# Reading a nanobody's interface with ferric uptake regulation protein

The target, ferric uptake regulation protein: MREKEAHQRLIDCGVRPSIQRLAIMEYLLTHFTHPTVEDVYQSLCDRIPKLSRTTVYNTLRLFSEHHVAQMITIDDHHVCYDGNTEPHVHFFCKRCGKVTDLFQERAPRMDVQRILDDGSLVDDVQLYYKGVCAECRSKVEN

The starting nanobody: DVQLQASGGGSVQAGGSLRLSCVASQNVDNFFLLGWYRQVPGSQRERVALIVYEYTDYAGSVEGRFTISRDNAKNSIYLQMNNLKPEDSAVYYCRADDPRDYWGQGTQVTVSS

Here is the predicted structure of the unmutated complex.
């Protein structure tokens, strides 16, 4: 029943559904691989009519603006997307470029929707760890 | 393994109507994307209509004349084709997708002027 989750996510976040938007949302809810625009496009272009890289980019940006998904912008060269909008930390490996999720015990807590002392609303929090992953560290020893 | 069986094709005069049916071997709710395609000999298979949940998309050449629908209780999808034109003559194939592609065997539609 995963297709109902995609539809409900768009409705709950105020995004008007379309076949393209539903397909992209479905992809993000079934692939937690931190895909790029190109990853999403290549997976969907044979299935979904009138899908361009521009359409995928605009849809993912729209999703980020409406909190349907989050945009992960570690730097200019590493923009990817995550359908999991619950607060968590992303680890970026400087050697292989892989982005991984860190949850609860492996990451500090993050407060979202917090009102600061001056009345400012914290709408989003993104925390990145950057380093060398265990896999890449083991290759250095050889 | 998923099997799709298409039927309902035939010969009609221009302006006529036909209703194509496609019966799946399992519940059509199990598929993300359902659709109809058509092909004339020597040409690439052309997308005619798609349905995802309650949302539909049609090729411009058939919009307003064709309607895709589904009946979950009968594990079926349909294509209602109205005001048929000779240009609509083709073999029509149904498709189901999630994530593997499954295709019906095709049903011939012939529209005479």
């Amino acid at each position: 029943m995963r297709e109902k989750e995609a539809h409900q996510r768009l409705i709950d976040c105020g995004v008007r559904p379309s076949i393209q938007r539903l397909a992209i949302m479905e992809y993000l809810l079934t692939h937690f691989t931190h895909p790029t625009v190109e990853d999403v496009y290549q997976s969907l272009c044979d299935r979904i009519p009138k899908l361009s890289r521009t359409t995928v980019y605009n849809t993912l940006r729209l999703f980020s603006e409406h909190h349907v998904a989050q945009m992960i912008t570690i730097d200019d060269h590493h923009v990817c997307y995550d359908g999991n909008t619950e607060p968590h930390v992303h680890f970026f490996c400087k050697r292989c470029g892989k982005v991984t999720d860190l949850f609860q015990e492996r990451a500090p807590r993050m407060d979202v929707q917090r009102i600061l002392d001056d009345g400012s609303l914290v709408d989003d929090v993104q925390l990145y760890y950057k380093g060398v992953c265990a896999e890449c560290r083991s290759k250095v020893e050889n | 393994d998923v099997q799709l069986q298409a039927s309902g094709g035939g010969s009609v005069q221009a302006g006529g109507s036909l209703r194509l049916s496609c019966v799946a071997s399992q519940n059509v709710d199990n598929f993300f994307l359902l659709g109809w395609y058509r092909q004339v000999p020597g040409s690439q298979r052309e997308r005619v209509a798609l349905i995802v949940y309650e949302y539909t998309d049609y090729a411009g050449s058939v919009e307003g004349r064709f309607t895709i629908s589904r009946d979950n209780a009968k594990n079926s999808i349909y294509l209602q084709m109205n005001n048929l034109k000779p240009e609509d003559s083709a073999v029509y194939y149904c498709r189901a997708d999630d994530p593997r592609d499954y295709w019906g065997q095709g049903t011939q539609v012939t529209v005479s002027s």

The target's site combines helical residues, including Glu3, His7, Ile19, Leu22 and Glu26, with loops around Pro17 and from Arg47 to Lys50. Both chains are numbered sequentially, without an antibody scheme, and each has an Arg47. All structures and binding effects here are computed predictions, not experimental measurements.

Each variant is compared with the parent, the best design so far. Every swap is in the binder.

## Variant 1

Q: What happens with D29S in CDR1 and V52I in CDR2?

A: The pair is predicted to diminish binding. In the parent, Asp29 only grazes target Glu3, while Val52 rests against target Ile19. The variant has no reliable docked structure, so neither the lost charge nor the added bulk can be singled out.

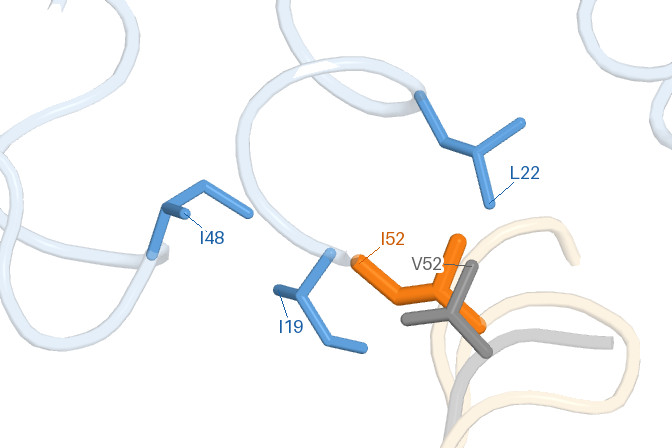
V52I near target Ile19, Leu22 and Ile48, with the old side chain gray, the new one orange and target residues blue. Each close-up shows one of several predicted models, with close polar atoms joined by dashes; only those that persist from model to model count as bonds in the text.

## Variant 2

Q: How do L33E in CDR1, Y55L in CDR2 and D97E in CDR3 fare?

A: They are predicted to diminish binding sharply. The parent's Leu33 skims target Arg47 and Ile48, and Asp97 forms a salt bridge with that arginine. Tyr55 hydrogen-bonds to target His7 and lies against Pro17 and Leu22. The variant's placement is too uncertain to show what replaces these contacts.

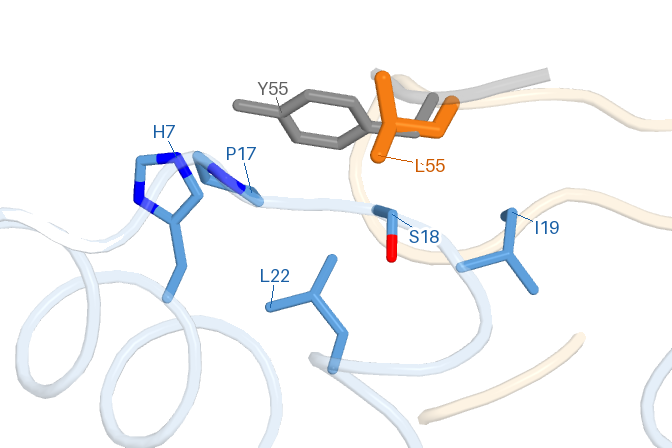
Y55L among target His7, Pro17, Ser18, Ile19 and Leu22.

## Variant 3

Q: What about Y55L with D101P in CDR3?

A: This pair is predicted to boost binding and becomes the parent. Leu55 gives up the hydrogen bond to target His7 and nestles against Pro17, Ser18 and Ile19, a largely nonpolar patch that plausibly suits leucine. Binder Leu33 settles against target Arg47 and Ile48, and Asp98 no longer crowds the like-charged target Glu26. Position 101 makes no lasting contact either way, though proline could contribute by stiffening the loop.

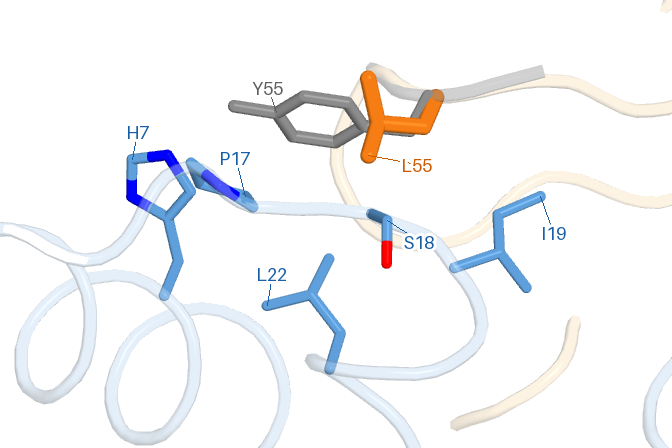
Y55L with target His7, Pro17, Ser18, Ile19 and Leu22.

## Variant 4

Q: What follows from combining L33E, V52I and D97E?

A: Binding is predicted to diminish greatly. The swaps alter the parent's Leu33 and Asp97, both against target Arg47, and Val52, which now touches target Ile19 and Leu22. No trustworthy arrangement emerges to reveal which change matters.

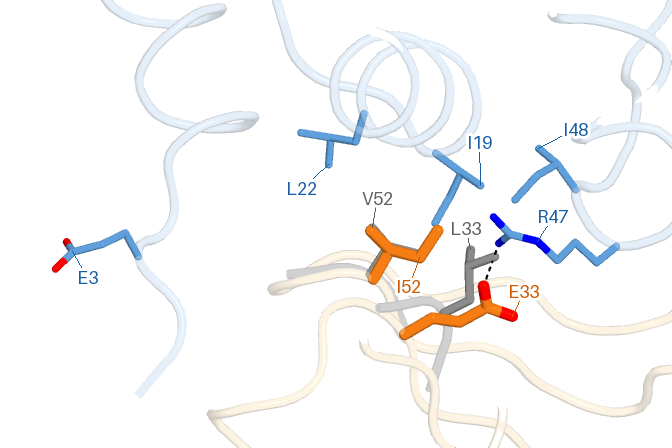
V52I and L33E with target Ile19, Leu22, Arg47 and Ile48.

## Variant 5

Q: And L33E with D97E, keeping Val52?

A: These are also predicted to diminish binding greatly, so the previous loss does not require Ile52. Replacing Leu33 and lengthening Asp97 puts two glutamates where they might compete for target Arg47, but the binder's position is too uncertain to confirm this.

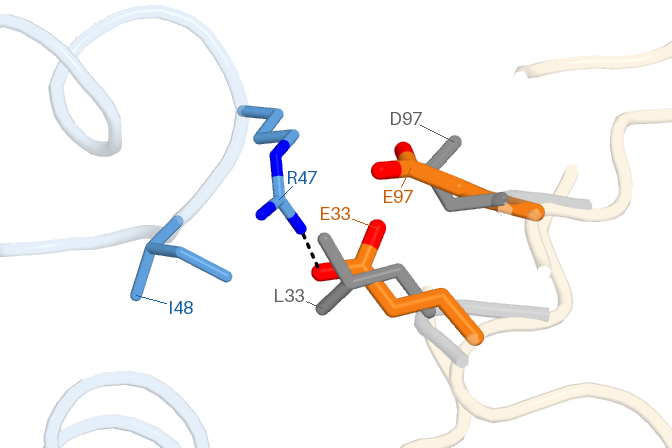
L33E and D97E beside target Arg47 and Ile48.

## Variant 6

Q: What do D29S, L33E and the CDR3 swap D98S do together?

A: The trio is predicted to boost binding, and all three carry forward. Asp29 made a backbone hydrogen bond to target Met1; Ser29 instead pairs with the backbone of Arg2 and Glu3. Glu33 trades leucine's contact with target Ile48 for a salt bridge to Arg47. Ser98 gives up aspartate's salt bridge to target Arg2 and hydrogen-bonds to Glu26.

Binder framework residues Arg70 and Asn72 also reach target Glu3. Removing acids near target glutamates while adding one beside an arginine probably improves the charge match, although no swap is tested alone.

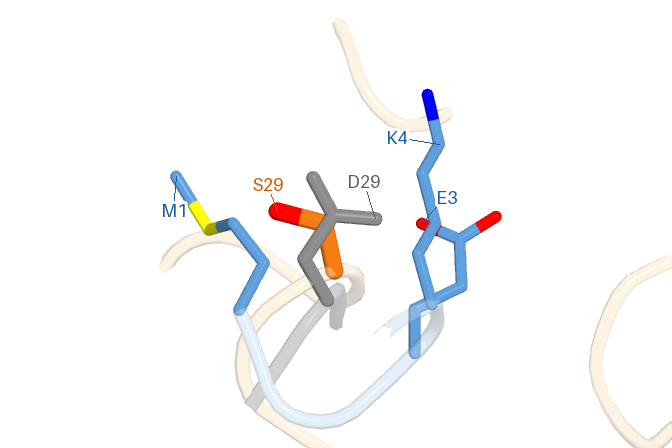
D29S beside target Met1, Glu3 and Lys4.

## Variant 7

Q: How does this parent respond to V52I and D97E?

A: A steep drop in binding is predicted. Each swap adds one carbon, at Val52 against target Ile19 and Leu22, and at Asp97 against target Arg47. Both preserve the side chain's chemistry, yet no dependable complex results, and the contacts offer no explanation.

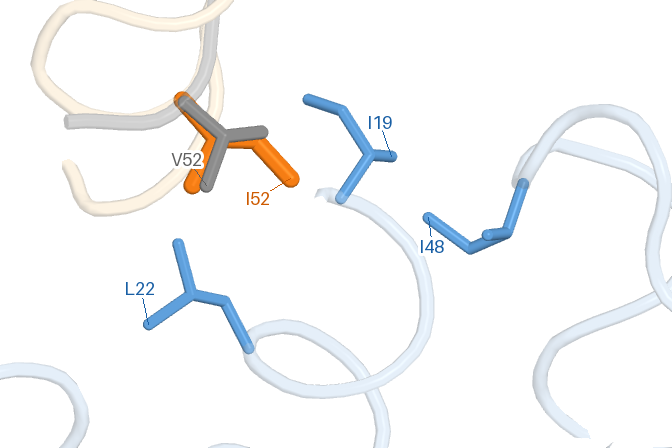
V52I near target Ile19, Leu22 and Ile48.

## Variant 8

Q: What is the effect of S29Q, Y53L in CDR2 and R95Q in CDR3?

A: They are predicted to diminish binding severely. The parent's Ser29 lies against target Glu3, Tyr53 covers target Lys4 and His7, and Arg95 sits near the like-charged target Arg47. Any relief from removing that charge may be outweighed by losing the small serine or the ring, but the variant's docking is unresolved.

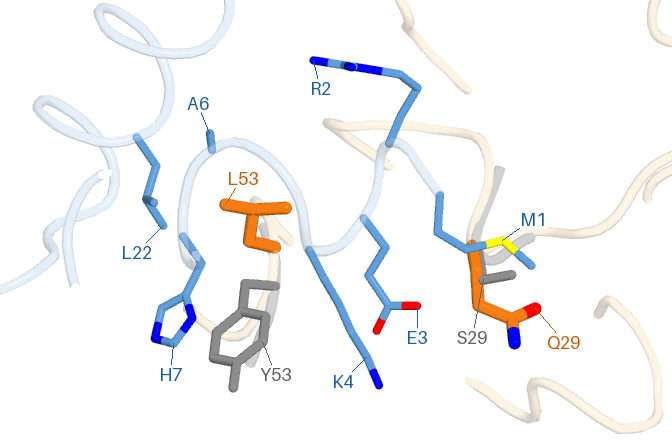
Y53L and S29Q overlaid on the parent's pose, near target Arg2, Glu3, Lys4 and His7.

## Variant 9

Q: What comes of R95H with D97E?

A: The pair is predicted to diminish binding heavily. Mostly neutral histidine should ease Arg95's repulsion of target Arg47, and glutamate retains the charge behind Asp97's salt bridge. Still, no credible binding position is found, so charge alone seems a poor guide here.

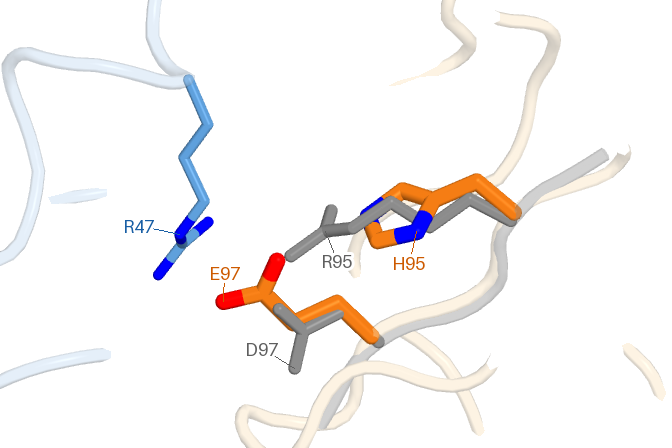
D97E and R95H overlaid on the parent's pose, beside target Arg47.

## Variant 10

Q: How do F31Y in CDR1 and Y53R perform?

A: Predicted binding is much diminished. Binder Phe31 hydrogen-bonds to target Glu3 through its backbone, which tyrosine could in principle also do. Arginine replaces the Tyr53 ring with a positive charge near target Lys4 and His7. That may be unfavorable, though there is no reliable structure to check.

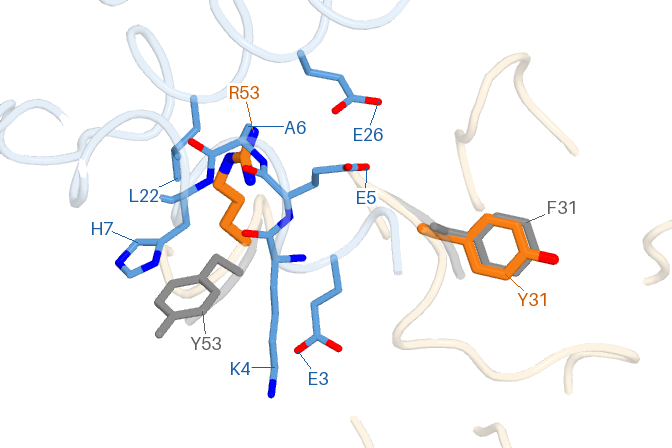
Y53R and F31Y overlaid on the parent's pose, near target Glu3, Lys4, His7 and Leu22.

## Variant 11

Q: What happens when D97E accompanies R100G in CDR3?

A: These swaps are predicted to boost binding, making this the new parent. Glu97 keeps the salt bridge to target Arg47 and also lies against that residue. Binder Phe32 gains contact with target Arg2, and Ser98 fits closer to target Glu26.

Neither Arg100 nor Gly100 steadily touches the target. Since every earlier D97E variant fares poorly, glycine may let the loop accommodate the longer acid. Glu33 and Glu97 now share target Arg47, so simple competition cannot explain variant 5.

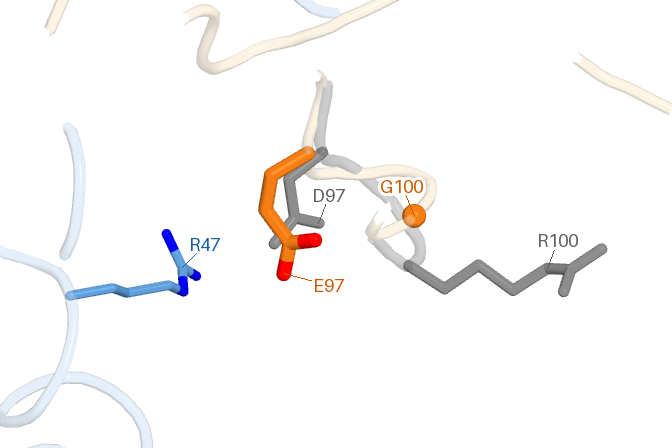
D97E and R100G with target Arg47.

## Variant 12

Q: What do V52I and R95H do in this setting?

A: They are predicted to diminish binding drastically. Val52 touches target Ile19 and Leu22 in the parent, and Arg95 remains near target Arg47; the variant cannot be placed with confidence. Every replacement of Arg95 accompanies a loss, hinting at a structural role, though always alongside other swaps.

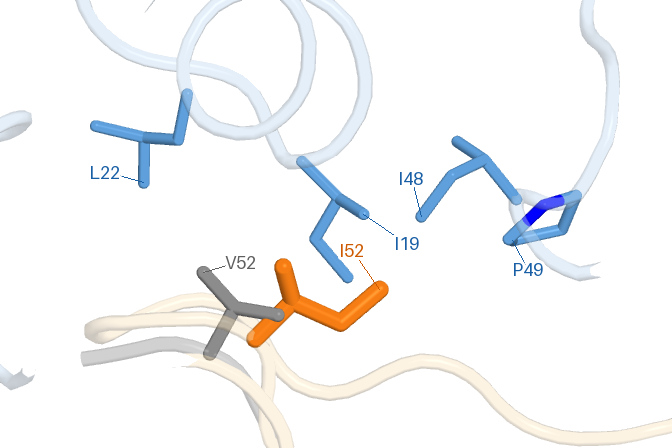
V52I overlaid on the parent's pose, near target Ile19, Leu22, Ile48 and Pro49.

## Variant 13

Q: What results from E33A, L55Y and S98D?

A: Together they are predicted to diminish binding markedly. Ala33 loses the salt bridge to target Arg47. Tyr55 regains its hydrogen bond to target His7 but leaves Ser18 and Ile19. Asp98 replaces a hydrogen bond to target Glu26 with like-charge proximity. Binder Ser29 and Arg70 also lose contacts with target Glu3. The poorer charge match is a likely contributor.

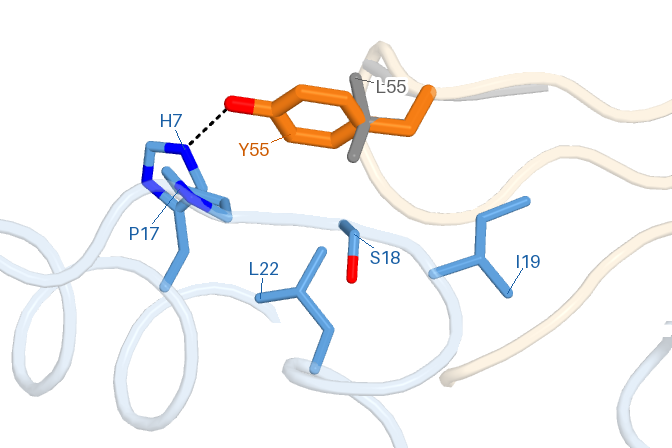
L55Y among target His7, Pro17, Ser18, Ile19 and Leu22.

## Variant 14

Q: What about V52I with Y58A, both in CDR2?

A: Binding is predicted to stay about the same, and the parent is kept. Ile52 retains valine's contact with target Leu22 but loses Ile19, which binder Leu50 picks up. Position 58 has no stable target contact with either side chain. Isoleucine thus appears tolerable in this combination, with no evident advantage.

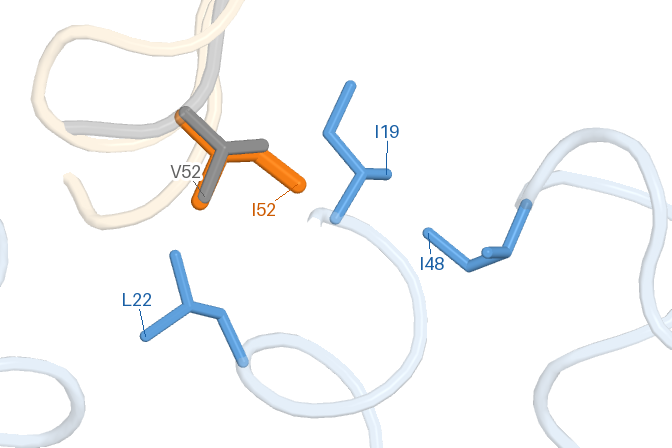
V52I near target Ile19, Leu22 and Ile48.

## Variant 15

Q: How does the parent take S29D and P101T?

A: The pair is predicted to diminish binding substantially. Ser29 touches target Met1 and Glu3 and pairs with the backbone of Arg2 and Glu3, whereas Asp29 holds none of these contacts. Binder Arg70 also loses its salt bridge to target Glu3. Repulsion between aspartate and Glu3 is a plausible cause. Position 101 stays clear of the target, but losing proline could matter indirectly.

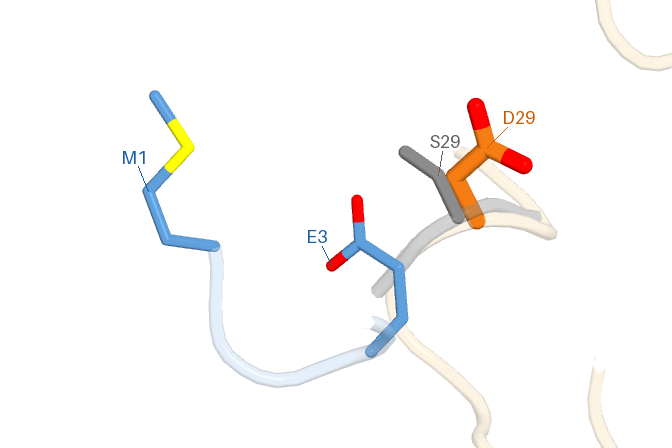
S29D beside target Met1 and Glu3.

## Variant 16

Q: What is the effect of N30T in CDR1 with S98W?

A: A large decline in binding is predicted. Binder Asn30 only brushes target Met1 and Arg2, while Ser98 hydrogen-bonds to target Glu26. Tryptophan may be too bulky for that spot, although the variant yields no convincing complex and Thr30 could contribute.

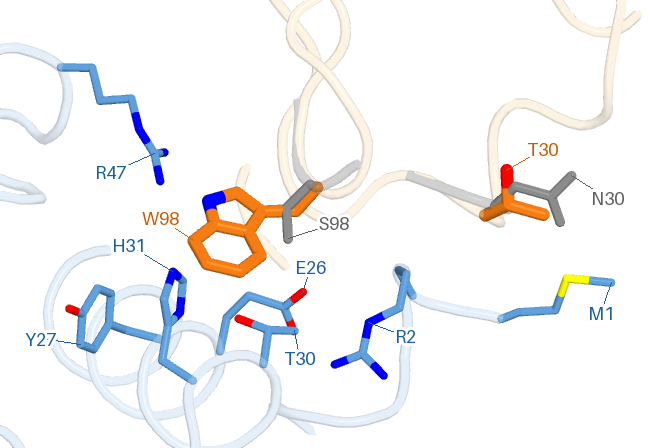
S98W and N30T overlaid on the parent's pose, near target Met1, Arg2, Glu26 and Thr30.

## Variant 17

Q: How do S29K, Y53F and S98R fare?

A: They are predicted to diminish binding strongly. Lysine and arginine might seem suited to target Glu3 and Glu26, but each replaces a small, closely fitted serine. Phe53 keeps the ring that meets target Lys4 and His7, dropping only the hydroxyl. With the docking uncertain, crowding remains a guess.

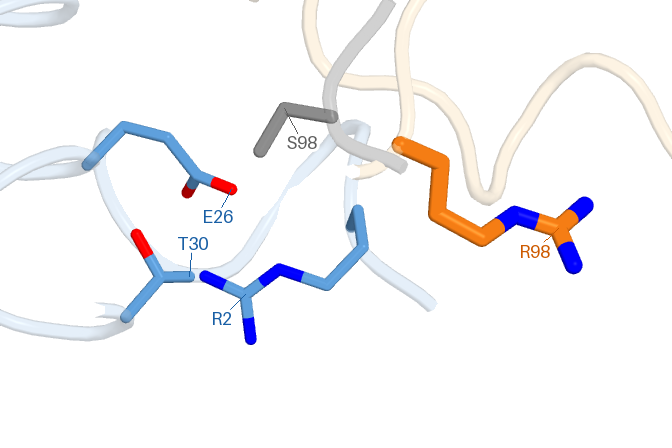
S98R overlaid on the parent's pose, near target Arg2, Glu26 and Thr30.

## What this target wants from a binder

The best design overall is variant 11, carrying D29S, L33E, Y55L, D97E, D98S, R100G and D101P. Its interface is confidently modelled, and it is predicted to bind far better than the starting nanobody.

Its sequence: DVQLQASGGGSVQAGGSLRLSCVASQNVSNFFELGWYRQVPGSQRERVALIVYELTDYAGSVEGRFTISRDNAKNSIYLQMNNLKPEDSAVYYCRAESPGPYWGQGTQVTVSS

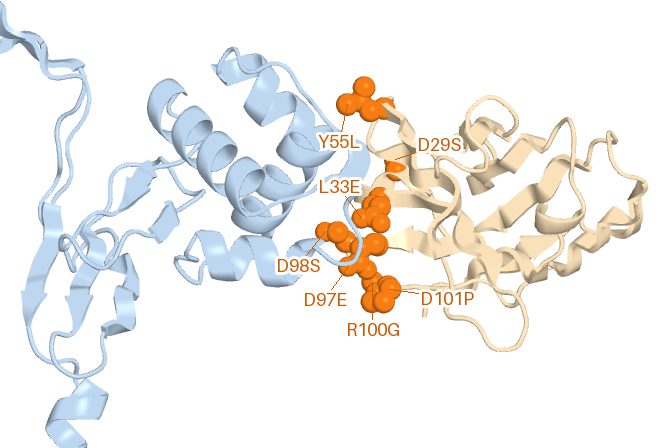
The final complex, with the target pale blue, the binder pale orange and side chains that differ from the start as orange spheres.

The predictions favor a nonpolar center: binder Phe32, Val52 and Leu55 cover the target's Pro17, Ile19, Leu22 and Ala23, while Tyr53 lies against Lys4 and His7. Around it they favor matched charges, with binder Glu33 and Glu97 at target Arg47, Asp57 at target Lys50, and Arg70 at target Glu3. Small, neutral serines suit binder position 29, which joins Phe31 in pairing with the target's N-terminal backbone, and position 98, which hydrogen-bonds to target Glu26.

The predictions disfavor acidic or large side chains at binder positions 29 and 98, and variants that replace Tyr53 or Arg95, though each of these lessons comes from combined swaps. They also favor keeping Pro101 and pairing Glu97 with Gly100, even though neither Gly100 nor Pro101 steadily touches the target.